# Substitutions in a minibinder against a helix-turn-helix protein

The target is a helix-turn-helix, type 11 domain-containing protein from Desulfotomaculum nigrificans.

Target sequence: MKHNHALNLARLLQALKDSTSVGGITLQQLVDICGVSKRQVYRYLRELEQMGIEIERPRVRAGRKKSTGCYRLNPYQVEDFLTETMLLMFFNELIINYQQYKKQVLFLKEFIIHFLAMRHGLIYQNGETTSFGDIT

Starting binder sequence: DSWYEALRLLIRMLRSVPRPSRREMVERLIEALLEFIRRDFESGDEEEVEREFAERLMEVFEEFGVDPKAAEEYIKALMESQ

Modelled complex:
């Protein structure tokens, strides 16, 4: 439940974007950001590549282990595509989960209104409302 | 995962639009979403607001030359996910 597919893809893309100017980011750092297994991070990287994101993977060098290398975005890829992709990730997430987000907003709004009404002497009574559209 | 499949459709539609127009289409989609949210909080008719939103999305996709079948598939996926 805490592993949101959309959120993790966005986190991973943002991490790649932010780290490219300083040489990239390691697999373990991506694991830590997403809070998932290395296998799942590899899956996310493949999904981003399937969407057209160009990711430079670390190369194995003689005498060095691959896990110490860095992932980075292709520095020649157009920045607009990265931005548009992230905006569409959030656009899609908000629409698909809108009813859940709306319920949370309405709950917080009603909680705040009731709290303020109690402090200012406004009382909601059974079968009769003393608020005439002021709480909308 | 229905979210990921819907996103893939949306990205494919974006890539079908000429590069200079892509940002404008994304902005128009976001504007439609903001209008949907505003309308949803003003109106008590949830079905009417959802129909308005779907129609607005189709208009944006058509304006930018997106294949109508692809646009309908995406909008259907959105409505089924709710």
């Amino acid at each position: 439940m805490k592993h949101n597919h959309a959120l993790n893809l966005a986190r991973l893309l943002q991490a790649l974007k932010d780290s490219t100017s300083v040489g990239g980011i390691t697999l373990q750092q991506l694991v830590d950001i997403c809070g998932v297994s290395k296998r799942q991070v590899y899956r996310y990287l493949r999904e981003l590549e399937q969407m057209g994101i160009e990711i430079e993977r670390p190369r194995v060098r003689a005498g060095r282990k691959k896990s110490t290398g860095c992932y980075r975005l292709n520095p020649y890829q157009v920045e607009d595509f990265l931005t548009e992709t992230m905006l569409l990730m959030f656009f899609n997430e908000l629409i698909i989960n809108y009813q859940q987000y709306k319920k949370q907003v309405l709950f917080l709004k009603e909680f705040i209104i009731h709290f303020l009404a109690m402090r200012h002497g406004l009382i909601y009574q059974n079968g009769e409302t003393t608020s005439f559209g002021d709480i909308t | 995962d229905s979210w990921y499949e819907a996103l893939r459709l949306l990205i494919r539609m974006l890539r079908s639009v000429p590069r200079p127009s892509r940002r404008e289409m994304v902005e128009r989609l976001i504007e439609a979403l903001l209008e949907f949210i505003r309308r949803d909080f003003e109106s008590g008719d949830e079905e009417e607001v959802e129909r308005e939103f779907a129609e607005r999305l189709m208009e944006v996709f058509e304006e930018f030359g997106v294949d109508p079948k692809a646009a309908e598939e995406y909008i259907k996926a959105l409505m089924e996910s709710q």

All structures and effects on binding are computed rather than measured, and reflect how a structure prediction model judges the interface.

## Trial 1: R19D and F41W

With R19D and F41W, both in helix 2, the binder ranks far lower than the parent sequence, which is kept. R19 only grazes target V78, while F41 rests against target K102 and L106. The variant cannot be placed reliably, so its contacts cannot tell us whether the charge reversal or the larger ring is responsible.

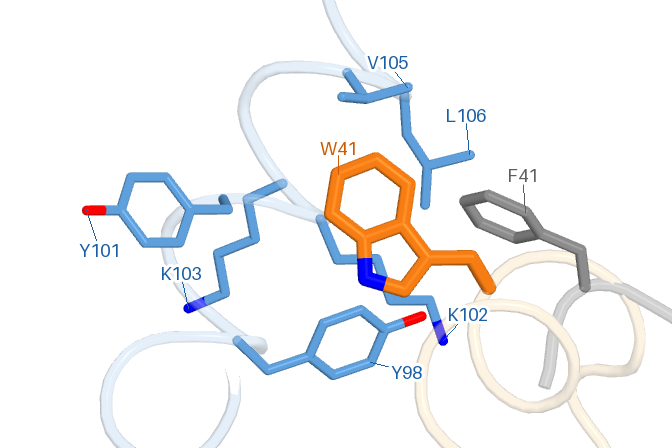
F41W, overlaid on the parent's pose near target K102 and L106, with the old side chain gray, the new one orange and target residues blue. Only one of the repeated predictions is pictured each time, with dashes for its possible hydrogen bonds; the text follows the consensus of the predictions, so the two can differ.

## Trial 2: Y4P and L78S

Y4P and L78S leave the ranking about level and are not adopted. In helix 1, proline gives up tyrosine's packing against target E47 and hydrogen bond to Q50. In helix 4, the smaller serine keeps target I95 but loses I96. New contacts elsewhere, including a salt bridge from binder E27 to target R119, may compensate.

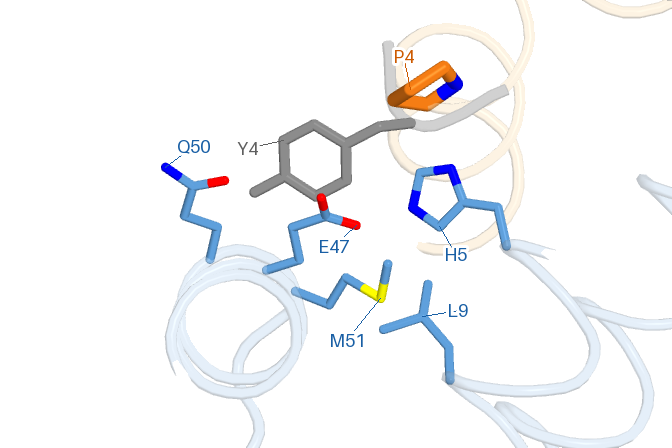
Y4P beside target H5, E47 and Q50.

## Trial 3: F36H and Q82D

By the model, F36H and Q82D make binding far less likely, and the parent sequence stays. Histidine still lies against target Y98, but the terminal aspartate loses glutamine's hydrogen bond to the backbone of target I95. Binder R23 also loses its salt bridge to target D80, suggesting a disturbance beyond the substituted sites.

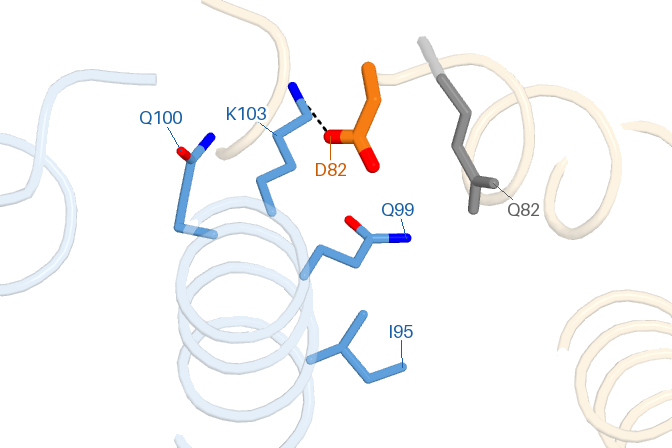
Q82D near target I95, Q99 and K103.

## Trial 4: L10F and L33W

The pair L10F and L33W ranks far lower and is dropped. L10, in helix 1, meets target L88 and F91, while L33, in helix 2, meets target F91, L94 and I95. No dependable pose emerges for the variant. Rigid aromatic rings may overfill a hydrophobic patch that suits leucine.

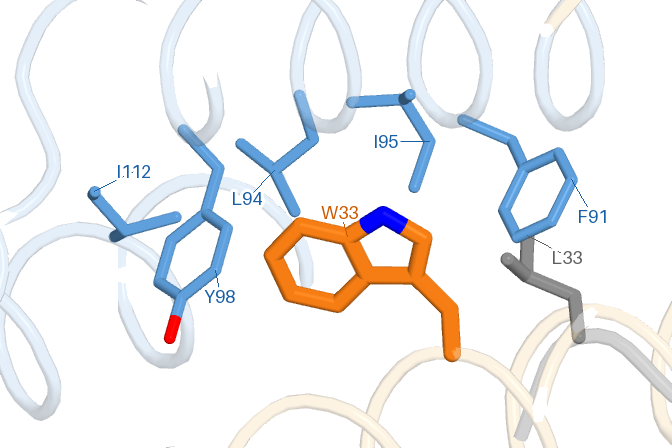
L33W among target F91, L94, I95 and Y98.

## Trial 5: L29M and F53S

Substituting L29M and F53S makes little difference to the ranking, so the parent sequence continues. Flexible methionine in helix 2 keeps target F91 and also reaches L88, while serine in helix 3 gives up the packing against target I95. Either F53 is dispensable or gains elsewhere offset its loss.

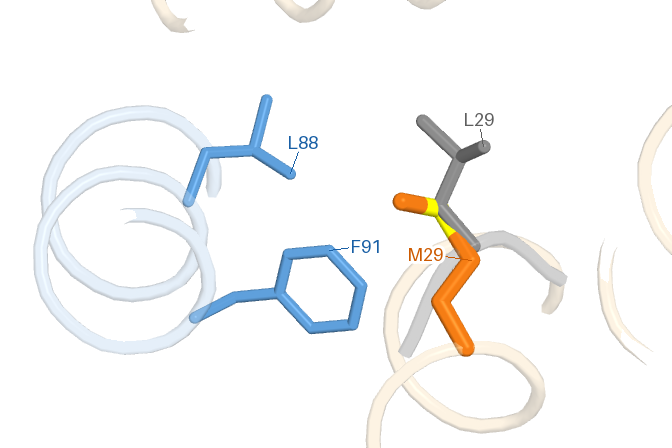
L29M with target L88 and F91.

## Trial 6: L10Y and I30S

A binder carrying L10Y and I30S is far less likely to bind, by the model, and is set aside. Its position on the target is uncertain. Tyrosine may crowd target L88 and F91, and small, polar serine in helix 2 is probably a poor replacement for isoleucine against target L87.

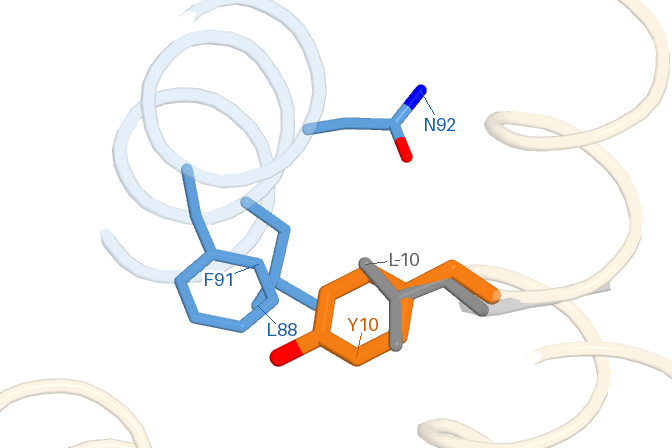
L10Y, overlaid on the parent's pose, with target L88, F91 and N92.

## Trial 7: F36M and S81A

F36M with S81A ranks on a par with the parent sequence, which is retained. Methionine preserves the contact with target Y98, and alanine in helix 4 preserves that with target I96. Neither the ring at position 36 nor the hydroxyl at 81 appears essential.

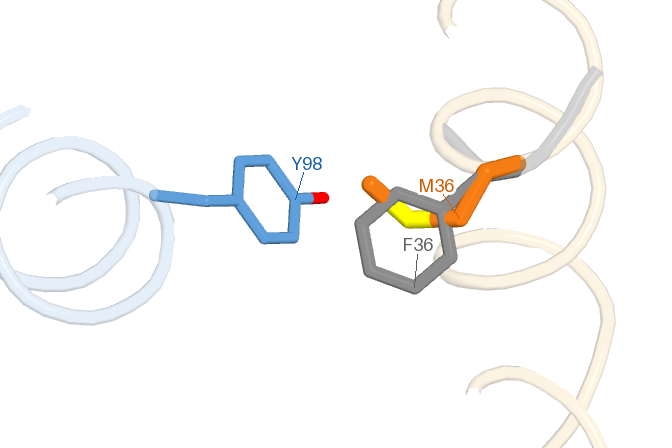
F36M next to target Y98.

## Trial 8: L10W and R23N

L10W and R23N send the design far lower in the ranking, and neither is kept. In the parent, R23 of helix 2 forms salt bridges with target D80 and E84, which neutral asparagine cannot make. As with the other aromatics at position 10, no reliable pose is found. This suggests limited room beside target L88 and F91, although each ring comes with another substitution.

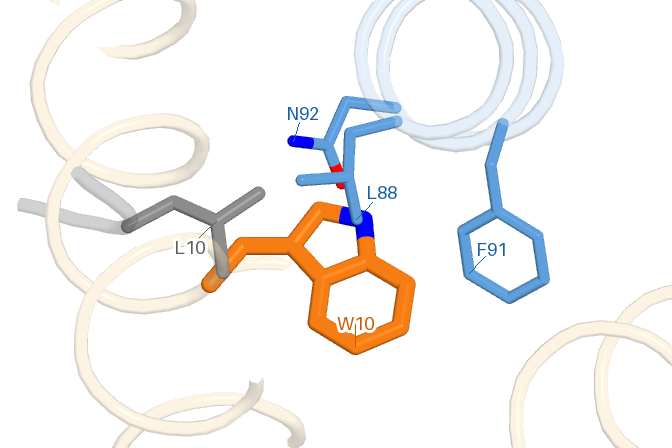
L10W near target L88, F91 and N92.

## Trial 9: R23E and F41Y

The model finds the R23E and F41Y variant less likely to bind, so it is discarded. Glutamate replaces arginine's salt bridges with a negative charge close to target E84, where repulsion is likely. Y41 only brushes target K102, V105 and L108, in place of phenylalanine's packing against K102 and L106. Either change could contribute.

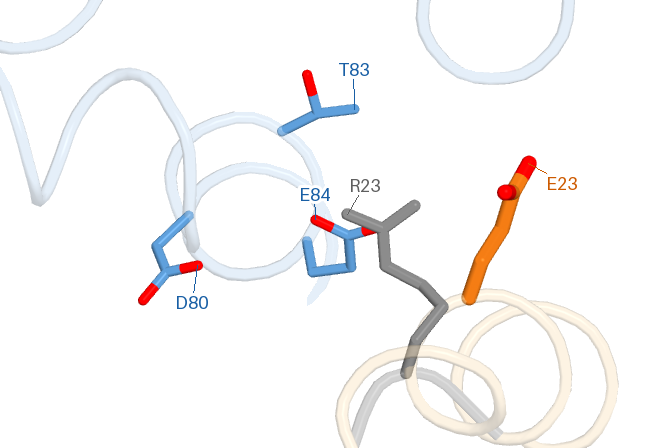
R23E beside target D80, T83 and E84.

## Trial 10: W3Y and R23H

Together, W3Y and R23H rank lower, leaving the parent sequence in place. In helix 1, tyrosine covers less of the target than tryptophan, losing H5 and L9, but adds a hydrogen bond to the backbone of target M89. Histidine touches target D80 and hydrogen-bonds to E84 without forming salt bridges. The missing charge is a plausible cost, though this trial does not isolate it.

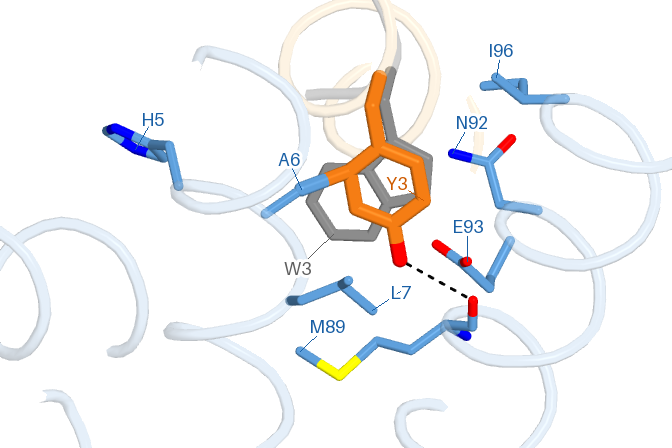
W3Y among target A6, M89, N92 and E93.

## Trial 11: A6K and V26M

Predicted binding becomes far less likely with A6K and V26M, and both are dropped. A6, in helix 1, lies just within reach of target N92 and I96, while V26, in helix 2, nestles against target E84, L87 and L88. Longer side chains may not fit here, but the variant has no trustworthy pose to confirm this.

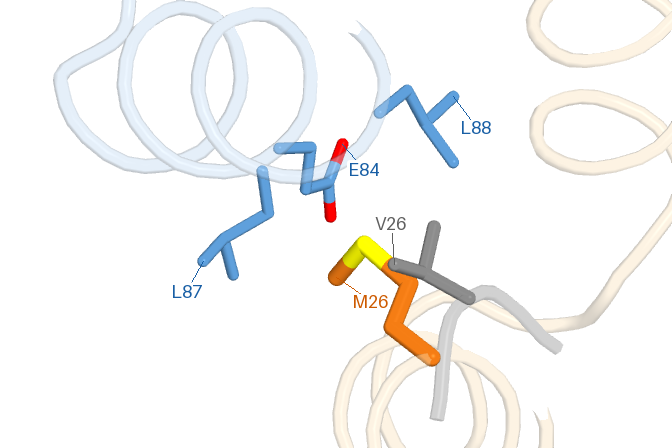
V26M with target E84, L87 and L88.

## Trial 12: L33F and Y74A

The L33F and Y74A design ranks far lower and is not taken forward. Its placement is again unresolved. Alanine in helix 4 cannot reproduce tyrosine's packing against target F91 or hydrogen bond to N92. Phenylalanine at 33, like tryptophan earlier, may be too bulky beside target F91, L94 and I95.

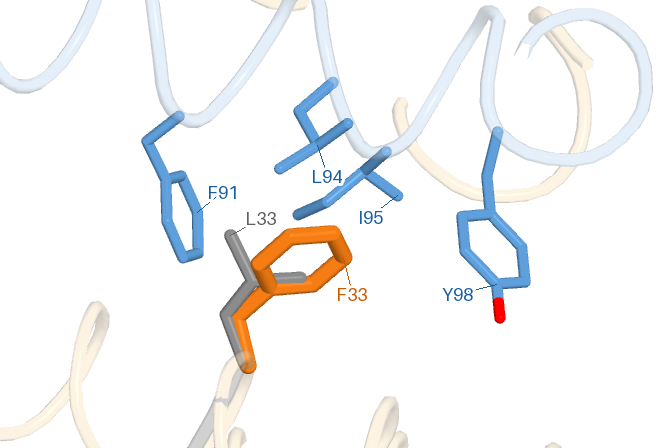
L33F, overlaid on the parent's pose, near target F91, L94 and I95.

## Trial 13: W3Y and Y4I

Combining W3Y with Y4I ranks higher, and this design becomes the parent sequence. Y3 again hydrogen-bonds to the backbone of target M89, this time retaining H5 along with A6, N92, E93 and I96. I4 keeps target E47 but loses the bond to Q50, and binder I11 gains target F81. Since W3Y also appears in trial 10, the partner substitution probably decides the difference.

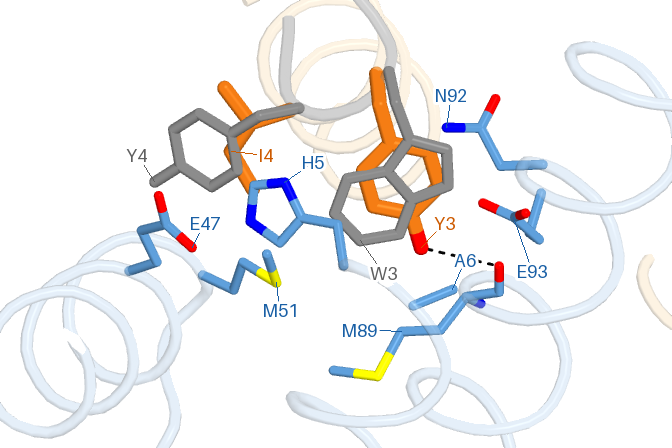
W3Y and Y4I beside target H5, E47, M89 and N92.

## Trial 14: Y3W and L14F

Y3W and L14F rank far lower than the new parent sequence, which stands. Tryptophan trades the hydrogen bond to target M89 for one to E93. In helix 1, F14 meets target E84 and L88 where leucine meets F81 and L88, and binder I11 loses target F81 and T85. The starting design accommodates W3, so suspicion falls more on the larger ring at 14.

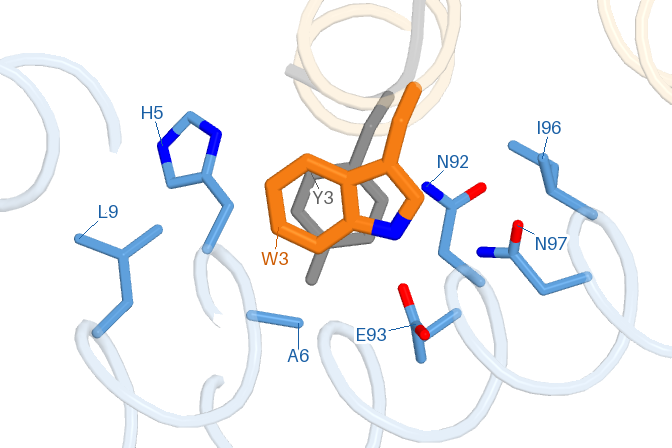
Y3W among target H5, L9, N92 and E93.

## Trial 15: I11V and E46D

With I11V and E46D the design is more likely to bind, by the model, and both enter the parent sequence. In helix 1, valine keeps target F81 and exchanges T85 and L88 for M51, while binder L14 gains target E84. Position 46, in helix 3, only skims target K102 with either acid. The smaller valine may let helix 1 settle more comfortably, but neither substitution is tested alone.

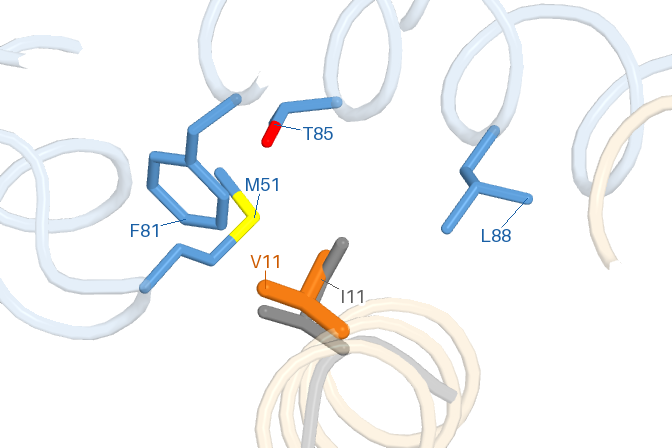
I11V near target M51, F81, T85 and L88.

## Trial 16: L7M and F36Y

L7M plus F36Y ranks lower and is not adopted. Methionine in helix 1 keeps leucine's target partners, M51, L88, M89 and N92. Y36 stays against target Y98 and adds a hydrogen bond to Q99. However, binder Y74 loses target F91 and N92, and binder R23 loses its backbone hydrogen bond to target E84. These losses may outweigh the local gain.

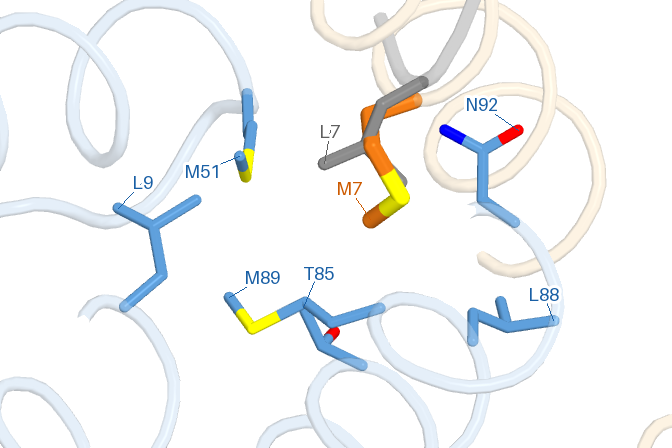
L7M among target M51, L88, M89 and N92.

## What the target wants from a binder

The best design comes from trial 15. It carries W3Y, Y4I, I11V and E46D, ranks far higher than the start, and has a confidently predicted interface.

Final binder sequence: DSYIEALRLLVRMLRSVPRPSRREMVERLIEALLEFIRRDFESGDDEEVEREFAERLMEVFEEFGVDPKAAEEYIKALMESQ

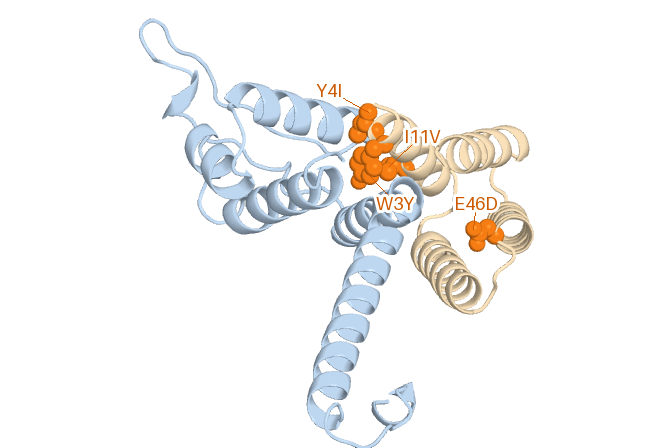
The final complex, with the target pale blue, the binder pale orange and side chains that differ from the start as orange spheres.

The predictions favor aliphatic side chains along the target's hydrophobic helical face. Binder L7, L10, L14, V26, L29, I30 and L33 cover target L87, L88, M89, F91, L94 and I95, while binder V11 reaches target M51 and F81.

Around this core, they favor matched polar groups. Binder R23 supplies a positive charge for target D80 and E84, and binder Y3 and Y74 combine ring packing with hydrogen bonds to the target's M89 backbone and N92. Binder D40 pairs with target Y98 and K102, although it is never varied. Positions 4, 53, 78 and 81 appear more tolerant.

The predictions argue against aromatic rings at binder positions 10, 14 and 33, larger rings at 41, polar rings at 36, and loss of the charge at 23. Lengthening residues 6 and 26 or shortening 30 and 74 also looks risky. Because every substitution is tested in a pair, each of these preferences remains an inference.